# Reading a minibinder interface on a ClbS/DfsB family four-helix bundle

The target is a ClbS/DfsB family four-helix bundle protein from a Chloroflexota bacterium, possibly one domain of a longer chain. The binder is a 77-residue helical minibinder.

Target sequence: MTATTGVTSQQEALALFDSEYAQAIARLRGLSREDLGRPVFGEGAGWRIRDLIAHWAMWQRLAANAAEKIAAGTPWPAEGSNLRQFNGVAVSLDELNAERQREFDARPLDECFAELESAHRALMAGLAKLPERDLLAPDGPEGIRKHFFMPGIHHFRFHREHIEAALKEGARTT

Starting binder: MDFEEERKIIFALAAYIRKHDPERYEELLRVFGPSLDRKVRRFEAAGLNYGDEGRELYYYFKDNPDALFDYVLFYHT

Modelled complex:
Amino acid sequence: MTATTGVTSQQEALALFDSEYAQAIARLRGLSREDLGRPVFGEGAGWRIRDLIAHWAMWQRLAANAAEKIAAGTPWPAEGSNLRQFNGVAVSLDELNAERQREFDARPLDECFAELESAHRALMAGLAKLPERDLLAPDGPEGIRKHFFMPGIHHFRFHREHIEAALKEGARTT
Amino acid sequence: MDFEEERKIIFALAAYIRKHDPERYEELLRVFGPSLDRKVRRFEAAGLNYGDEGRELYYYFKDNPDALFDYVLFYHT
Repeated sequence: MTATTGVTSQQEALALFDSEYAQAIARLRGLSREDLGRPVFGEGAGWRIRDLIAHWAMWQRLAANAAEKIAAGTPWPAEGSNLRQFNGVAVSLDELNAERQREFDARPLDECFAELESAHRALMAGLAKLPERDLLAPDGPEGIRKHFFMPGIHHFRFHREHIEAALKEGARTT
Repeated sequence: MDFEEERKIIFALAAYIRKHDPERYEELLRVFGPSLDRKVRRFEAAGLNYGDEGRELYYYFKDNPDALFDYVLFYHT
């Protein structure tokens, strides 16, 4: 069961989400273009460290859209309540990730960072409108809380480990 | 419970589904794509003992596939 222990207010959650975002951005901006191009999930996966920008932006945007809908009165859970369906996404998650990766690959790096920032600000704005009870509801298998805490905290921490592993591997082979 | 422990439980759930409810597993693959199958198989190869947790969650979600899909979502990179 996913739980974020110790978070007891909306203000605390938003501050933590923004702190995790800031740390993730600082880490990526401190990397060279060469490092950003390194494989992040192994050579065969087709992902570079810079592709995490698109990946994080996508998840921030999906969560932001969900928060906006819930704040506007769309119930959760409801028919079509999984995050893909709630956002009206018809393709598989693998296909969505690949589309975002291709889209971001065509953009200058600064534009990619700008989109991630825009997505993060949309999430923060959406969560600020969300009733505190909905954000902090007890986290169970069906809880809505995980849909915000995953992109807001865990996704940054989880992929930070992948970034660090990729950088360590690259240093060994250089 | 930390996030990495939750991911192991999620993969144990998916592995249980693959073995005991192949039709539901095909639904998972349509929602997520083939990367889920690769991760589930890698998890199984590690030989970790999460079978009871996977089974309990399978029956918990048996009649609520949308909730199942949202729960499995958190493993995805």

The site mixes three surfaces. One is a helical face with K146, H147, F149, M150 and H154. Another is a loop with P141 and E142. The third runs around W59, L83, L93 and D94. The starting binder places F3 (helix 1) on the first, Y60, F61, A67 and Y71 (helices 4 and 5) on the second, and L73 on the third, where V31 and F32 also make backbone hydrogen bonds to the target's L93 and D94.

Structures and outcomes here are all computed; they are plausible, but nobody has tested them in the lab.

Each round modifies the template, meaning the best design so far.

## 1. Positions 31, 60 and 77

The substitutions are V to Q at position 31, Y to L at position 60 and T to N at position 77. Predicted binding call: weakened relative to the template, which stays as it was. In helix 4, Y60 packs on the target's P141 and E142 and hydrogen-bonds to E142; L60 holds none of that. Q31 keeps the backbone pairing with L93, and N77's backbone bonds to the target's H155 and H159. A likely factor is that leucine has no hydroxyl to offer E142, though three changes arrive together.

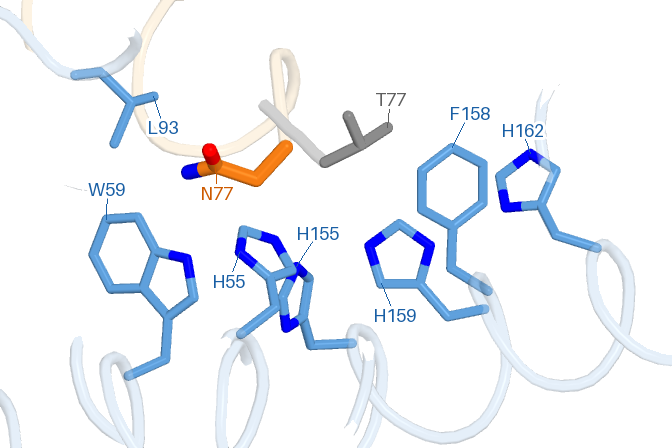
T to N at position 77, with the old side chain in gray, the new one in orange and target residues including H55, H155 and H159 in blue. These views use one predicted model apiece and draw its polar contacts as dashes; the text follows the consensus of the predictions, so the two can differ.

## 2. Positions 66 and 73

The substitutions, both in helix 5, are D to N at position 66 and L to I at position 73. The double mutant should bind the target more avidly than the template, so both changes are carried forward. The contacts don't explain why. L73 packs on the target's W59, L83 and L93, while I73 keeps only W59. Residue 66 makes only marginal contact before and after, ending near R84. Elsewhere, the binder's F3 gains K146 and gives up F158.

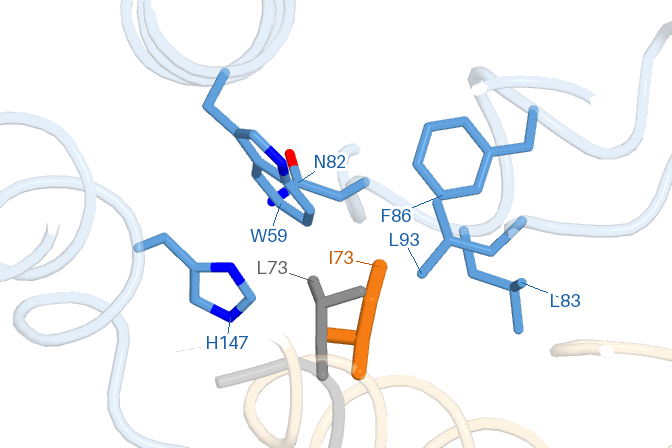
L to I at position 73, drawn with target residues including W59, L83 and L93.

## 3. Positions 33 and 66

The substitutions are G to Y at position 33 and N to Y at position 66. Against the template, this pair likely loses on binding, and by a wide margin; the template stands. G33, in a loop, lies near the target's S92 and D94, and N66 lies near R84. With both tyrosines in, the model can't place the binder reliably, so there are no new contacts to read. Bulk is a reasonable suspect, since tyrosine is far larger than glycine, but the two changes aren't separated.

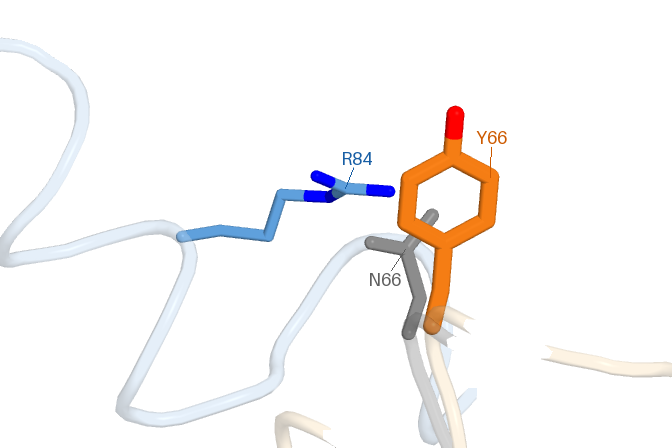
N to Y at position 66, laid onto the earlier design's pose, with the target's R84.

## 4. Positions 3 and 61

Two changes are made to the binder: F to W at position 3 in helix 1, and F to I at position 61 in helix 4. The predicted outcome for binding is a decline, and neither is kept. F3 packs on the target's A3, K146, F149, M150 and H154. W3 sits instead against F158 and E161, with a hydrogen bond to E161. I61 loses F61's packing on P141, and the whole binder shifts, costing Y60 its hydrogen bond to E142. The new tryptophan contacts probably don't repay the loss of greasy F149 and M150.

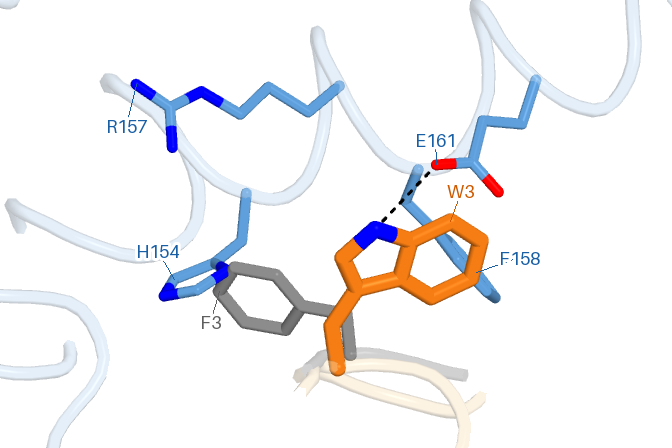
F to W at position 3, with the earlier binder laid onto the new pose and the target's H154, R157, F158 and E161.

## 5. Positions 70, 74 and 77

The substitutions are D to N at position 70, F to L at position 74 and T to S at position 77. Predicted summary: an improvement, and all three join the template. In helix 5, D70 hydrogen-bonds to the target's S81, whereas N70 makes a backbone hydrogen bond to H147. L74 keeps F74's packing on K146 and H147 but drops M150. In the last loop, S77 trades packing on M150 and H154 for a backbone hydrogen bond to H55. The binder's E6 also gains a salt bridge with K146, an attraction of opposite charges that may help. No single change can take the credit.

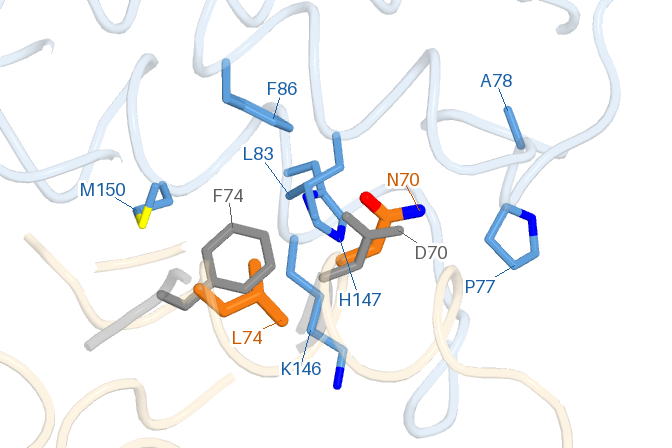
D to N at position 70 and F to L at position 74, with target residues including K146, H147 and M150.

## 6. Positions 67 and 74

The substitutions, both in helix 5, are A to G at position 67 and L to R at position 74. What this variant is predicted to do to binding, relative to the template, is reduce it sharply; the template is unchanged. A67 packs on the target's E142, and G67 doesn't. R74 still packs on K146 and hydrogen-bonds to the backbone of G140 and G143, but loses H147. Its positive charge now sits close to that of K146, a likely penalty.

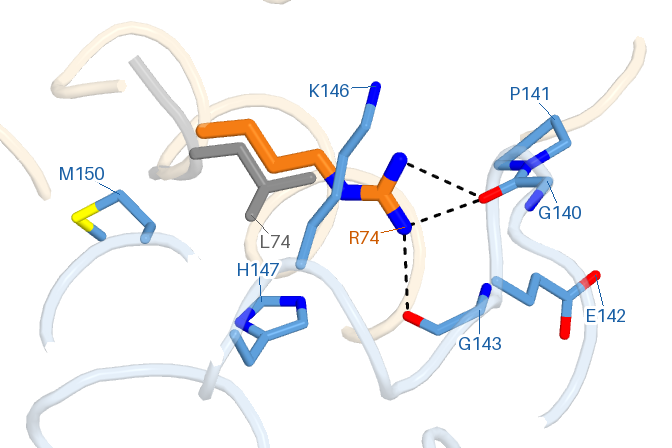
L to R at position 74, with target residues including G140, G143, K146 and H147.

## 7. Positions 6 and 33

The substitutions are E to K at position 6 and G to L at position 33. Predicted binding call: much weakened relative to the template, which is kept. E6, in helix 1, forms the salt bridge with the target's K146; G33 skirts S92 and D94. The model finds no trustworthy placement for the variant. Lysine would put like charge where E6 had opposite charge, which may contribute, but L33 can't be excluded.

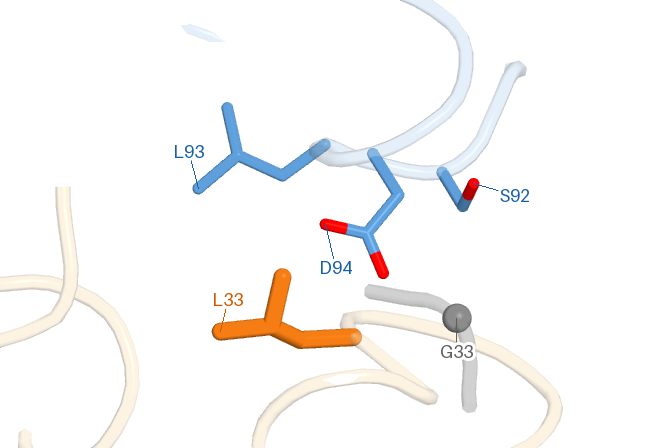
G to L at position 33, with the target's S92, L93 and D94.

## 8. Positions 3 and 71

The substitutions are F to D at position 3 and Y to F at position 71. The double mutant should bind the target far less avidly than the template, so neither change is kept. F3 packs on the target's K146, F149, M150 and H154; D3 holds only H154, by packing and a hydrogen bond. In helix 5, F71 merely grazes P141, where Y71 packs. A small charged side chain is probably a poor partner for F149 and M150.

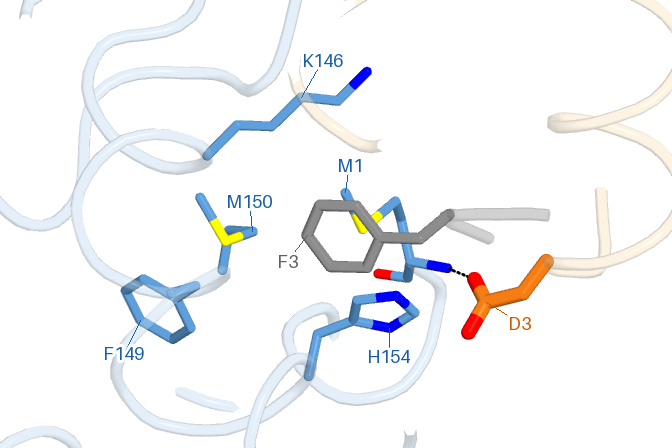
F to D at position 3, with target residues including K146, F149, M150 and H154.

## 9. Positions 57, 69 and 71

The substitutions are L to Q at position 57, F to Y at position 69 and Y to K at position 71. Against the template, the triple mutant likely loses on binding by a large margin, and the template remains. L57 (helix 4) and Y71 both pack on the target's P141; Q57 and K71 touch nothing steadily. Residue 69 has no steady contact either way. The binder shifts, F3 moves from K146 to F158, and E6 loses its salt bridge. Polar and charged side chains likely suit P141 poorly.

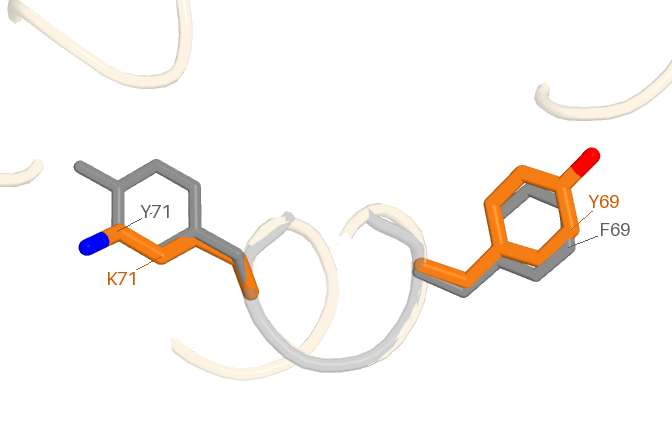
Y to K at position 71 and F to Y at position 69, with the earlier binder laid onto the new pose and no target residue close enough to draw.

## 10. Positions 7, 60 and 61

Three changes are made to the binder: R to Y at position 7, Y to R at position 60 and F to P at position 61. The predicted outcome for binding is a steep decline, and the template stays. Y7, in helix 1, does pack on the target's F158. But R60 and P61 both lose P141, and R60 also loses E142. The pose shifts and the E6 salt bridge to K146 goes. Losing two aromatic rings beside P141 is a likely cause.

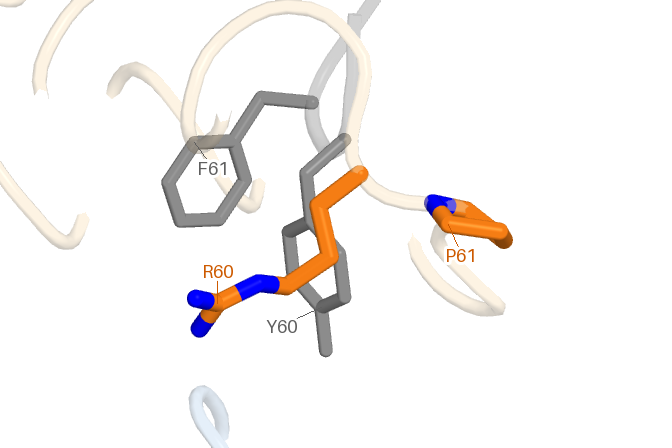
Y to R at position 60 and F to P at position 61, with the earlier binder laid onto the new pose and no target residue close enough to draw.

## 11. Positions 32 and 61

The substitutions are F to Q at position 32 and F to G at position 61. Predicted summary: a setback, with the template retained. In helix 2, Q32 keeps the packing on the target's L93 and the backbone pairing with D94, and adds a hydrogen bond to D94. G61 loses P141, the pose shifts, and Y60 lets go of E142. Glycine has no side chain to pack with, which may matter more than the bond gained.

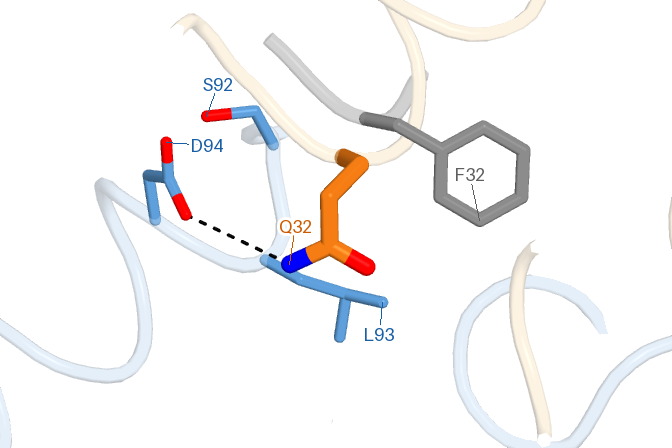
F to Q at position 32, with the target's S92, L93 and D94.

## 12. Positions 1, 31 and 67

The substitutions are M to A at position 1, V to R at position 31 and A to G at position 67. What this variant is predicted to do to binding, relative to the template, is reduce it, so nothing is carried forward. The binder's M1 loses its backbone pairing with the target's M1. R31 keeps its pairing with L93 and adds a backbone hydrogen bond to R84. G67 drops E142. The pose shifts, costing the E6 salt bridge and Y60's hydrogen bond to E142. The contacts don't show which change is responsible.

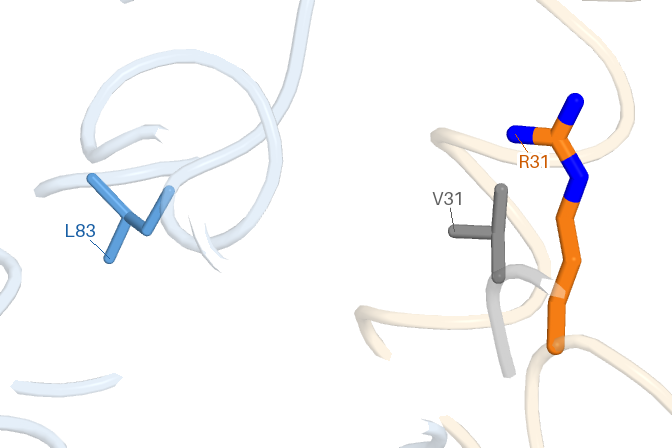
V to R at position 31, with the target's L83.

## 13. Positions 6 and 30

The substitutions are E to A at position 6 and R to V at position 30. Predicted binding call: strongly weakened relative to the template, which holds. A6 makes no steady contact, so the salt bridge with the target's K146 is gone. Residue 30, in helix 2, stays at the margin of S92 either way. F3 leaves K146 for F158, and Y60 loses its hydrogen bond to E142. Alanine's lack of charge is a plausible reason.

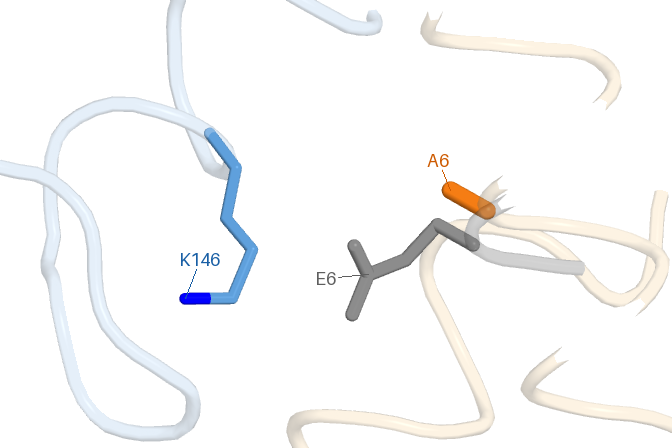
E to A at position 6, with the target's K146.

## 14. Positions 57, 61 and 77

The substitutions are L to K at position 57, F to N at position 61 and S to P at position 77. The triple mutant should bind the target far less avidly than the template, which is kept. K57 and N61 both lose the target's P141, and Y60 stops packing there too. P77 gives up the backbone hydrogen bond to H55 and only brushes its neighbors. The E6 salt bridge also disappears as the pose shifts. Swapping greasy side chains for polar ones at P141 likely hurts.

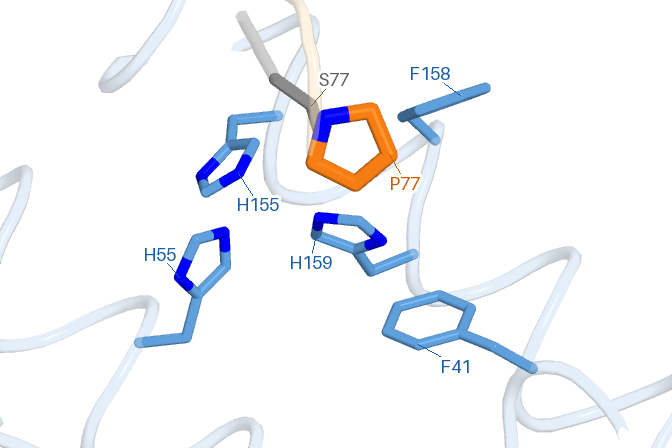
S to P at position 77, with target residues including F41, H55 and H159.

## 15. Positions 2, 6 and 76

The substitutions are D to S at position 2, E to D at position 6 and H to M at position 76. Against the template, this variant likely loses on binding, so the template is unchanged. D6 keeps the negative charge but not the salt bridge with the target's K146, perhaps because aspartate is shorter. M76, in the last loop, only skims L93, where H76 packs. S2 loses a marginal touch on the target's M1.

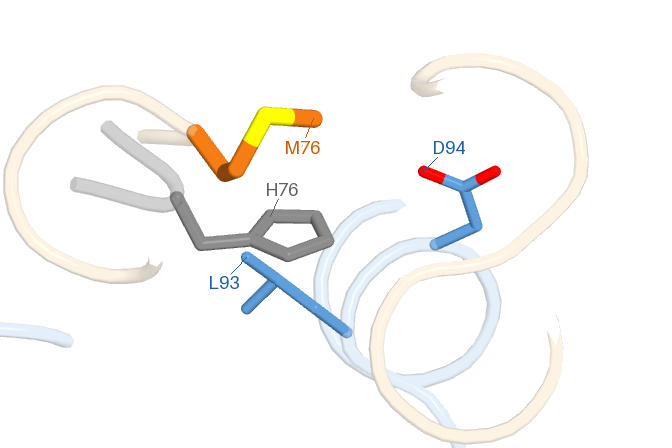
H to M at position 76, with the target's L93 and D94.

## The best design

The overall best is the template set in round 5. It differs from the start by N66, I73, N70, L74 and S77, and is predicted to bind far better than the start.

Final binder: MDFEEERKIIFALAAYIRKHDPERYEELLRVFGPSLDRKVRRFEAAGLNYGDEGRELYYYFKDNPNALFNYVILYHS

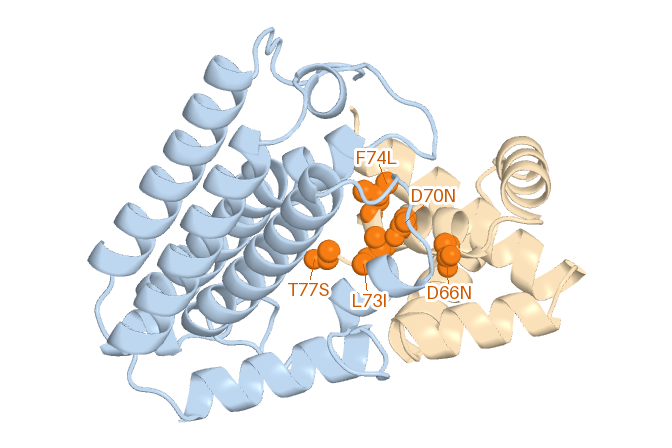
The whole final complex, with the target in pale blue, the binder in pale orange and the side chains that differ from the start as orange spheres.

## What this target wants from a binder

Most substitutions were tested in company, so these are leanings the predictions favor, not isolated effects.

Around the target's P141 and E142, the predictions favor a greasy, largely aromatic cluster: L57, Y60, F61 and Y71, with small A67 beside them. Every replacement tried at these positions came in a losing variant, including isoleucine at 61 and glycine at 67.

On the helical face, keep phenylalanine at 3 for F149 and M150, and glutamate at 6 for K146. Leucine at 74 suits K146 and H147. Avoid adding positive charge near K146.

Near L93 and D94, keep V31 and F32. Their polar replacements preserved the backbone pairing yet still appeared in losing variants. Isoleucine at 73 and histidine at 76 complete this patch. Leave glycine at 33, since both larger residues tried there came with an unreliable pose.

Asparagine at 66 and 70 and serine at 77 belong to winning combinations, though their separate shares are unknown. Tyrosine at 66 and proline at 77 are best avoided.